# Tuning a minibinder against a resolvase N-terminal domain

The target is the N-terminal domain of a resolvase from Lachnospiraceae. The site is a largely helical, hydrophobic surface bordered by charged loops, and the binder is a helical protein of 65 residues. All structures and binding effects here are model predictions, and experiments might show something different.

Target sequence: MENQKHQYTALYERTNHMSGPYELNGILTQKELLTEYAKSHNFSEIKHYSDEGVSGTKFDRPTLNELLREAEAGNISTVIVKDVSRIGREMVAVLHIVAELKKNNVRVITVAEGLDTCSEAWKGVL

Starting binder: QDEEDEDEDEEEEFRRILRKIFKIFLDLLDNGAFPDAVDSPEFRKFLKDFDKMWEKYEDRLDLRL

Modelled complex:
């Protein structure tokens, strides 16, 4: 293995509220769902990125920002989230993040909505 | 069990609209129109109207900040 870094699938989780240990189920539930999705769809190399108790606004999502840097570096092939609201709460902001990921050749999947930026159905003949 | 499915119908309609937005978005990306689509008054208004519906949907699901 010379210069070719393996790419992995980034599983991104986020909750917008700070909580005691009992409420980590929000993040843990997302981790379980995304891990099971990845396994059942043959995404074999996964890495979790979590922002617990972090507002879906602006720069205060340090782990999402790390994910975006790794995507720009070419280390990520796919990003999977539970639903679109994990990416952001304003559609324009979400679309900019997804556009940045696509620019870096990163596939984006949202499990709840069934969105997949590499699906031919989204590329618009149908 | 299926006697009252209004919340599920609204959730499904919200997801259907969201999928349509992404389809339009991917077309805009493919033809080089993004982010210039933000300058389109019709698309910008549509997305702002969608955000209002999205905020209402999140309030019903208790997904506030």
């Amino acid at each position: 293995m010379e210069n070719q870094k393996h790419q992995y699938t980034a599983l991104y989780e986020r909750t917008n509220h700070m909580s005691g240990p009992y409420e980590l189920n929000g993040i843990l539930t997302q981790k379980e769902l995304l891990t099971e999705y990845a396994k059942s769809h043959n995404f074999s190399e996964i890495k979790h990125y979590s922002d617990e108790g972090v507002s879906g606004t602006k720069f205060d999502r340090p782990t999402l920002n790390e994910l975006l840097r790794e995507a720009e570096a070419g280390n990520i092939s796919t990003v999977i989230v539970k639903d679109v609201s994990r990416i952001g709460r304003e559609m324009v902001a979400v679309l900019h993040i997804v556009a940045e990921l696509k620019k870096n050749n990163v596939r984006v999947i949202t499990v709840a909505e069934g969105l997949d930026t590499c699906s031919e159905a989204w590329k618009g003949v149908l | 069990q299926d006697e009252e499915d209004e919340d599920e119908d609204e959730e499904e309609e919200f997801r259907r609209i969201l999928r349509k937005i992404f389809k339009i978005f991917l077309d805009l990306l493919d033809n080089g129109a993004f982010p210039d689509a933000v300058d389109s008054p019709e698309f910008r208004k549509f997305l702002k109207d969608f955000d209002k519906m999205w905020e209402k949907y999140e309030d019903r699901l208790d997904l506030r900040l």

At the outset, the binder's first helix lies across target Val84, Leu95, Val98 and Leu115, while its third helix covers the region around target Arg89 and Met91. Each mutant is built on the best design so far and compared with it.

## 1. K23L + W54I

The likely effect of K23L + W54I is that predicted binding gets neither stronger nor weaker. Binder Leu23 keeps the lysine's contact with target Trp122 and adds Lys123. Binder Ile54 holds target Ser85, Arg89 and Met91 but gives up the tryptophan's reach to Val84, Gly88, Glu90 and Val94. The pose shifts, so gains may offset losses. The starting design stays.

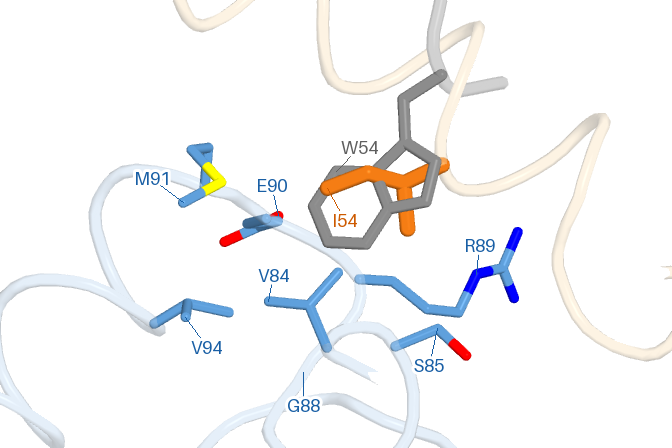
W54I beside target Val84, Ser85, Arg89 and Met91, with the old side chain gray, the new one orange and the target's residues blue. Only one of the repeated predictions is pictured each time, with dashes for its possible hydrogen bonds; a bond that most other predictions lack is treated as absent in the text.

## 2. K23T + E58M

Our model suggests that K23T + E58M enhances recognition of the target. Binder Thr23 moves from target Trp122 to Lys123 and Leu126, and binder Phe22 picks up Trp122. Binder Met58 gives up the glutamate's salt bridge to target Arg89 and only grazes Ser85. Removing a positive charge near target Lys123 may help, though neither change is isolated. Both are carried forward.

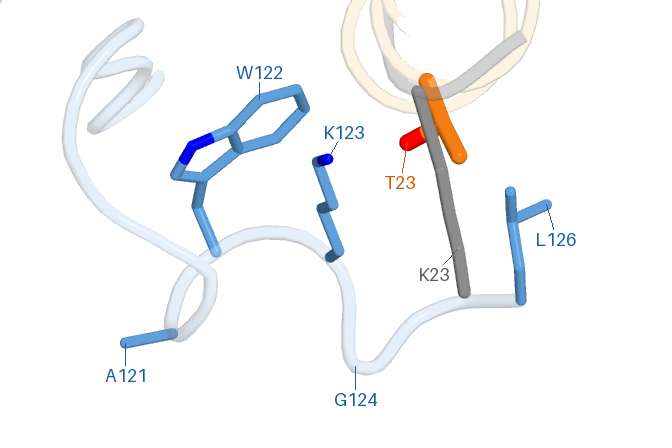
K23T beside target Trp122, Lys123 and Leu126.

## 3. R15A + R16M

For this binder, R15A + R16M is predicted to help binding. Binder Ala15 still touches target Glu113 but loses Ala112, and position 16 has no stable contact before or after. The contacts do not explain the gain, although alanine is a good helix former. This becomes the best design so far.

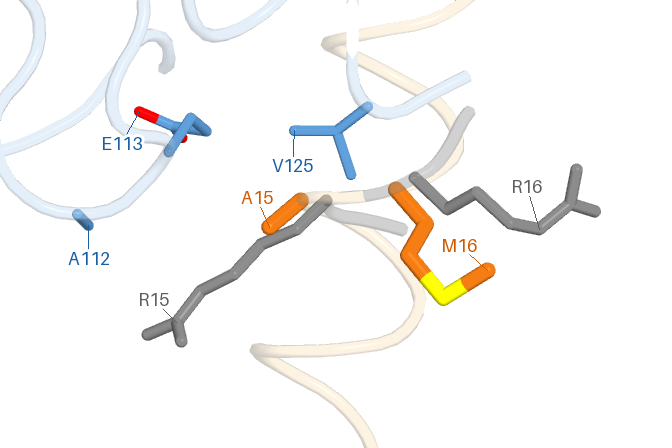
R15A + R16M near target Ala112, Glu113 and Val125.

## 4. L47F + M58L

The computed outcome of L47F + M58L for engagement of the target is an improvement. In the third helix, binder Phe47 keeps target Met91 and Val92 and extends to Leu95, plausibly covering that greasy surface more fully. Binder Leu58 lies against target Ser85 and Arg89, as the methionine had come to do. The credit belongs to the pair, and both changes are kept.

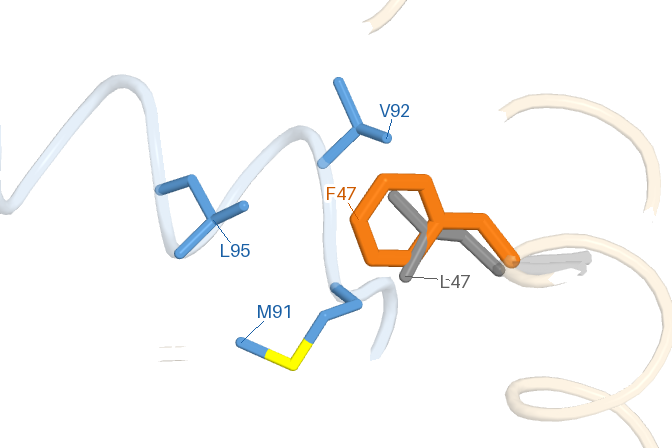
L47F beside target Met91, Val92 and Leu95.

## 5. D27Q + F50A

The likely effect of D27Q + F50A is much weaker predicted binding. Binder position 27 has no lasting contact either way. Alanine at 50 cannot reach target Met91 as the phenylalanine did, and binder Ile21 loses target Leu95. Removing the ring may leave a cavity that loosens the surrounding packing. Neither change is kept.

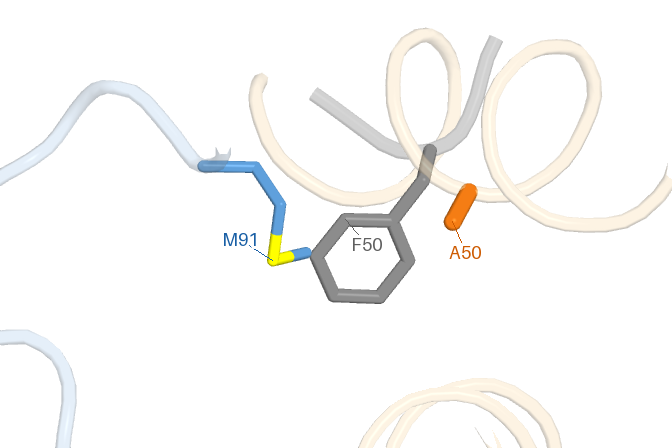
F50A beside target Met91.

## 6. F22L + W54F

Our model suggests that F22L + W54F severely hinders recognition. Binder Phe22 had spanned target Val84, Met91, Leu95, Val98, Leu115 and Trp122, while binder Trp54 covered target Val84, Ser85, Arg89 and Met91. With both made smaller, the model cannot place the binder reliably, so there are no new contacts to read. The mutant is dropped.

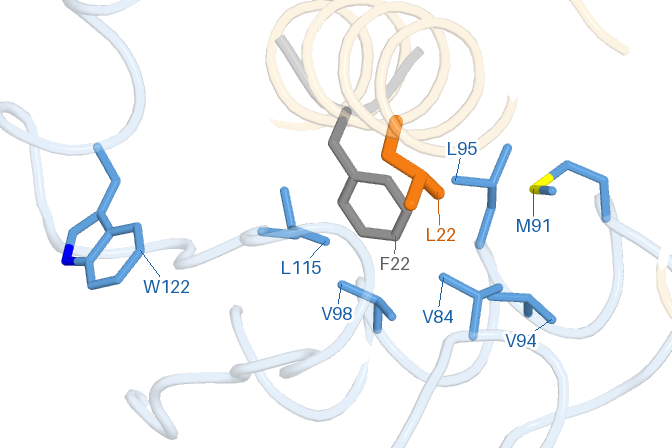
F22L among target Val84, Leu95, Val98, Leu115 and Trp122.

## 7. F50A + W54F

Here F50A + W54F is predicted to hinder binding greatly. Binder Phe54 loses target Ser85 but still covers Val84, Arg89 and Met91, adding Glu90 and Val94. Binder Ala50 and Phe47 both lose target Met91, which suggests that poorer enclosure of this methionine is part of the cost. The best design so far stands.

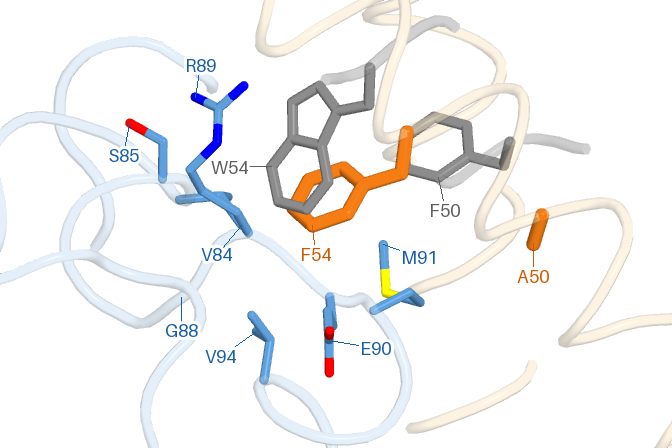
W54F + F50A near target Val84, Arg89, Met91 and Val94.

## 8. L28F + F50A

The modelled outcome of L28F + F50A is a large loss of engagement, and no reliable pose emerges. Binder Leu28 had no regular target contact, whereas Phe50 rested on target Met91. F50A has now fared badly with three different partners, which makes it the likelier cause. Both changes are discarded.

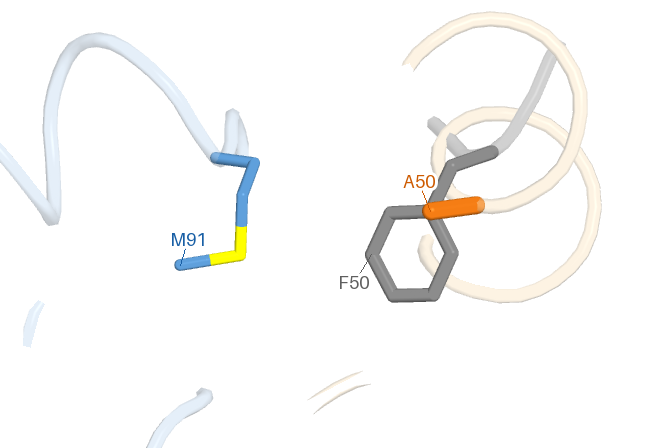
F50A beside target Met91, with the mutant laid onto the earlier design's pose.

## 9. K20R + L65Q

The likely effect of K20R + L65Q is that predicted binding stays about the same. Binder Arg20 loses the lysine's contact with target Leu126. At the binder's tail, Gln65 trades target Asn25 for a hydrogen bond to His17 and a contact with Glu23. These peripheral contacts seem exchangeable, and the best design so far remains.

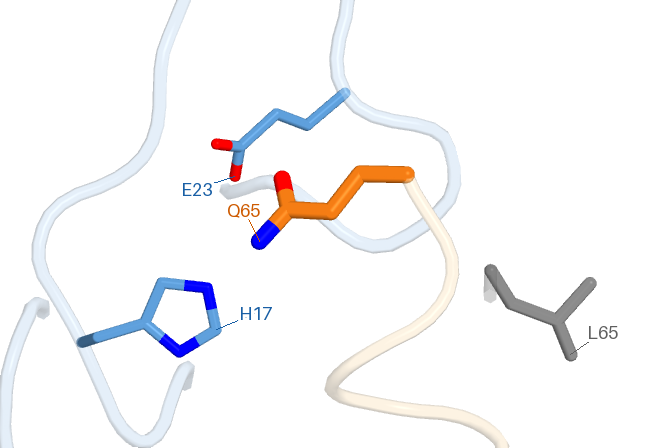
L65Q near target His17 and Glu23, with the old binder laid onto the new pose.

## 10. E12R + L58M

Our model suggests that E12R + L58M strongly hinders recognition. Binder position 12 makes no stable contact in either form, and Met58 touches target Ser85 and Arg89 just as leucine did. Binder Ile21 does lose target Leu95, but the contacts hardly explain so large a drop, especially as earlier improved designs carried Met58. The mutant is set aside.

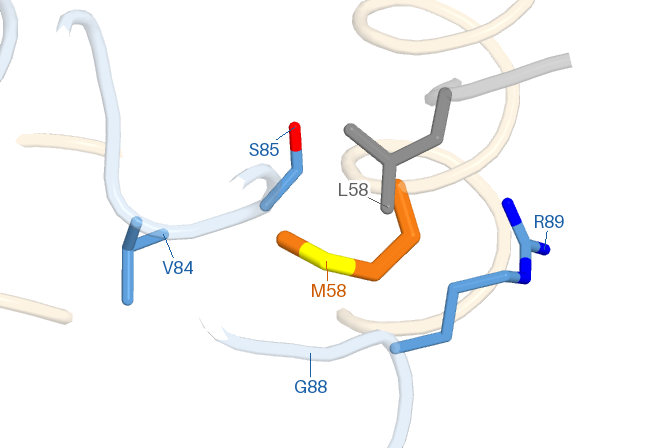
L58M beside target Ser85 and Arg89.

## 11. E11Y + W54Y

For this binder, E11Y + W54Y is expected to hinder binding badly. Binder Tyr11 gains a hydrogen bond to the backbone of target Ala112, but Tyr54 keeps only target Ser85, losing Val84, Arg89 and Met91. The hydroxyl may sit poorly against this partly hydrophobic patch. Binder Phe22 also loses target Trp122. Neither change goes forward.

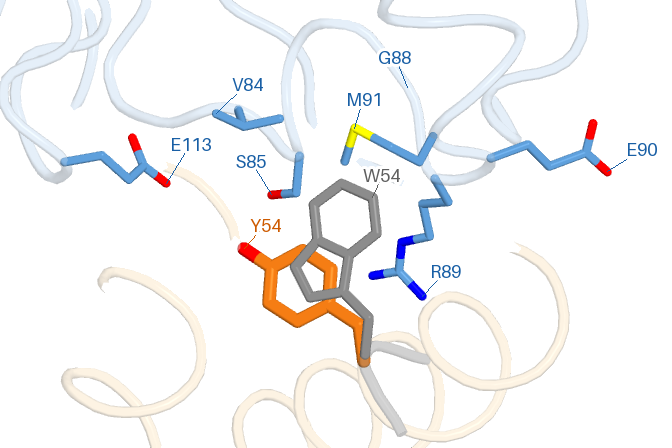
W54Y near target Val84, Ser85, Arg89 and Met91.

## 12. F22L + F34E

The predicted outcome of F22L + F34E is a steep loss of engagement. Of the phenylalanine's broad footprint, binder Leu22 retains only target Leu115. In the binder's loop, Glu34 lets go of target Leu95, His96 and Ala99, a mostly nonpolar surface that probably suits a carboxylate poorly. Binder Pro35 and Val38 gain contacts there without rescuing the mutant, which is dropped.

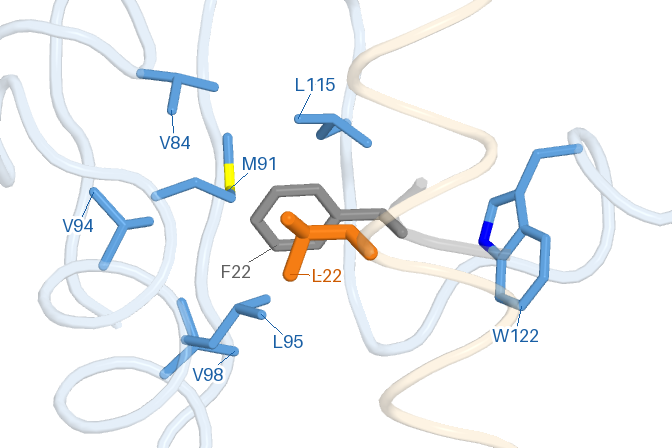
F22L among target Val84, Met91, Leu95, Val98 and Leu115.

## 13. E11F + F50M

The likely effect of E11F + F50M is that computed binding gets much weaker. Binder Phe11, like the glutamate, finds no stable partner. Binder Met50 loses target Met91, hinting that a flexible hydrophobic chain cannot replace the ring. Binder Leu18 also leaves target Val84, and new hydrogen bonds from binder Trp54 and Tyr57 apparently do not compensate. The changes are not kept.

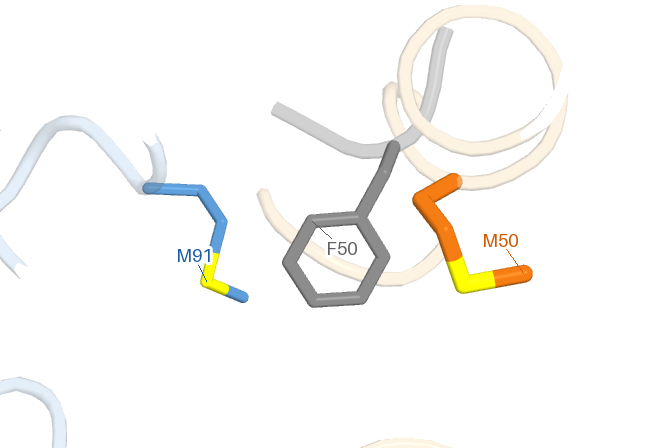
F50M beside target Met91.

## 14. L18K + D59P

Our model suggests that L18K + D59P sharply hinders recognition, leaving no dependable pose. Binder Leu18 had sat against target Val84, Met91 and Glu113, and binder Asp59 had formed a salt bridge with target Arg89. Burying a lysine and putting proline in the third helix are both plausible causes. The best design so far stays.

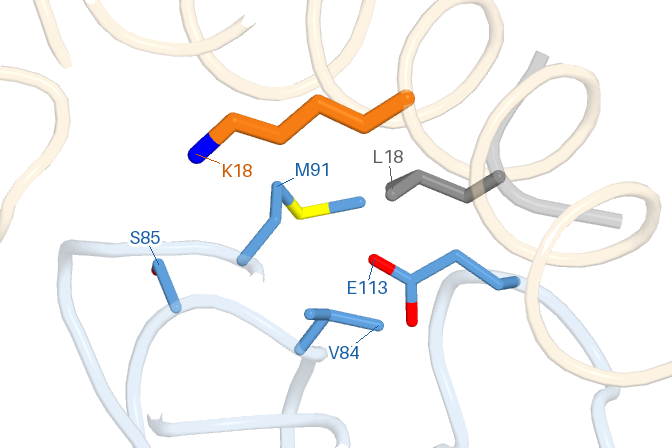
L18K near target Val84, Met91 and Glu113.

## 15. F22L + L65Q

In the model, F22L + L65Q hinders binding severely. Binder Leu22 again holds only target Leu115, and Gln65 loses target Asn25 without finding a replacement. Since L65Q was tolerated in mutant 9, the likelier cause is that leucine underfills the hydrophobic surface at position 22. This mutant is discarded.

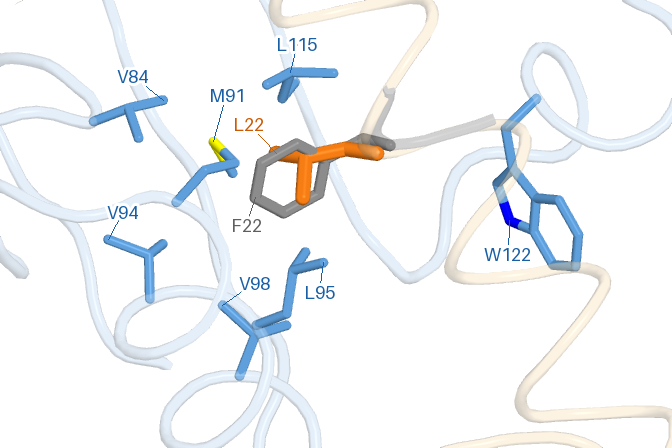
F22L among target Leu95, Val98, Leu115 and Trp122.

## 16. D62E + L65A

The computed outcome of D62E + L65A is essentially no change in engagement. Binder Glu62 loses the aspartate's salt bridge to target Arg89, and binder Ala65 leaves target Asn25 and merely brushes Glu23. Both contacts appear dispensable, perhaps because they lie at the edge of the site. The best design so far is retained.

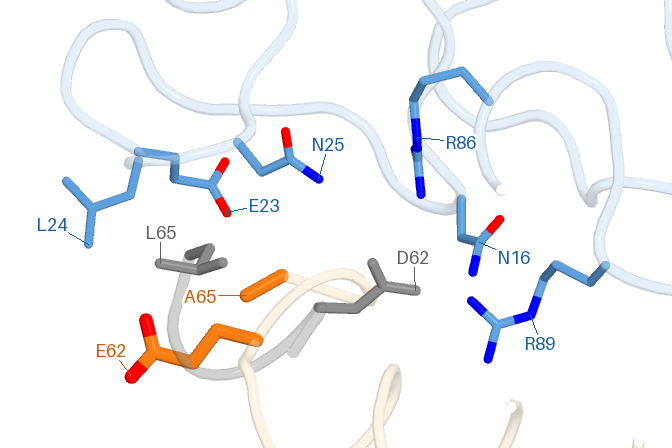
D62E + L65A near target Glu23, Asn25 and Arg89.

## 17. F34D + W54H

The likely effect of F34D + W54H is far weaker predicted binding. Binder Asp34 loses target Leu95, His96 and Ala99, and binder His54 loses target Val84, Ser85, Arg89 and Met91. Polar replacements seem to release both patches, though their separate costs are unknown. Neither is adopted.

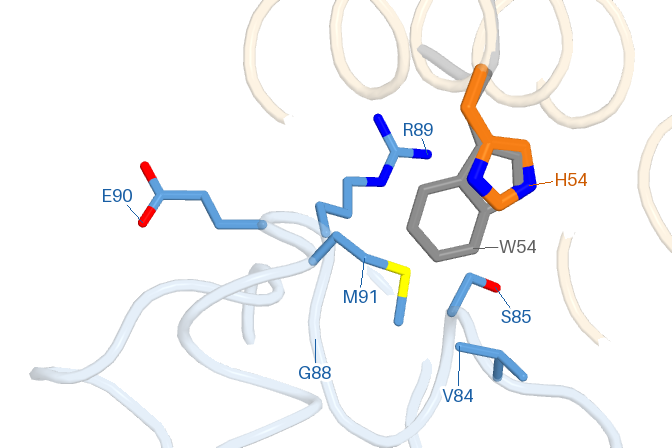
W54H near target Val84, Ser85, Arg89 and Met91.

## 18. R19Y + D62M

Our model suggests that R19Y + D62M greatly hinders recognition, with no trustworthy pose. Binder Arg19 had hydrogen-bonded to the backbone of target Glu113 while lying along Leu115, Trp122 and Val125. Losing binder Asp62's salt bridge to target Arg89 was tolerated in mutant 16, so suspicion falls on Tyr19, which may lack arginine's flexible reach. The mutant is dropped.

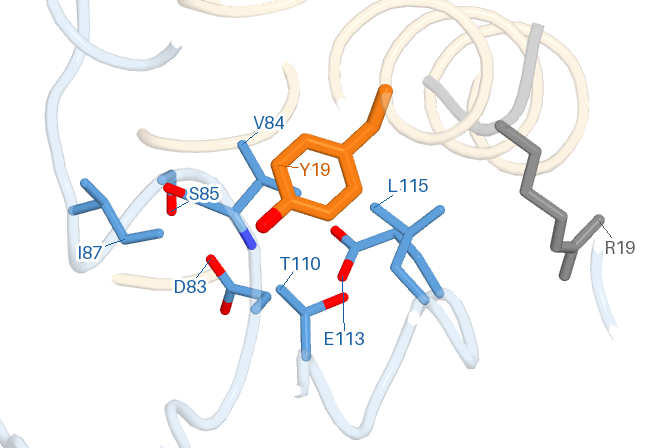
R19Y near target Glu113 and Leu115, with the mutant laid onto the earlier design's pose.

## What this target wants from a binder

The best design overall is mutant 4, carrying R15A + R16M + K23T + L47F + E58L. It is predicted to bind far better than the start, with a confidently modelled interface.

Final binder: QDEEDEDEDEEEEFAMILRKIFTIFLDLLDNGAFPDAVDSPEFRKFFKDFDKMWEKYLDRLDLRL

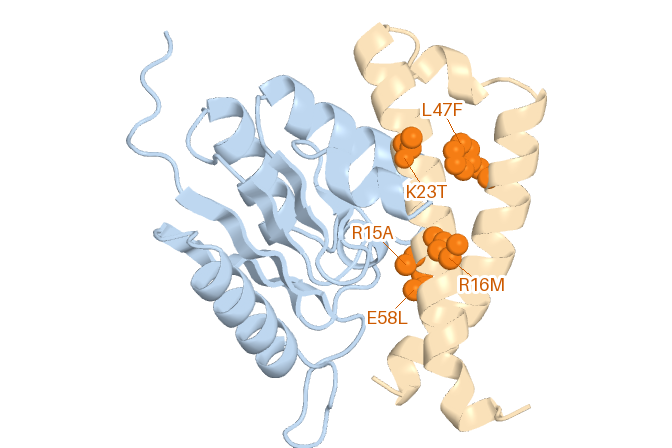
The final complex, with the target pale blue, the binder pale orange and side chains that differ from the start as orange spheres.

The predictions favor broad hydrophobic coverage of target Val84, Met91, Leu95 and Val98. On the binder, that means phenylalanine at 22, flanked by Leu18, Ile21 and Phe25, with Phe34 over target His96 and Ala99. Around target Met91 they favor phenylalanine at binder positions 47 and 50 and tryptophan at 54, although isoleucine at 54 was tolerated alongside K23L in a shifted pose.

At the rim, they favor keeping binder Arg19 for its backbone hydrogen bond, with small residues at 15 and 23 and leucine at 58. Salt bridges to target Arg89 from binder positions 58 and 62 appear optional, and binder position 65 is permissive.

The changes to avoid are shrinking binder Phe22 or Phe50, putting charge at 18 or 34, polar rings at 54, and proline in the third helix. Because the changes came in pairs, these are inferences, best supported at positions 22 and 50.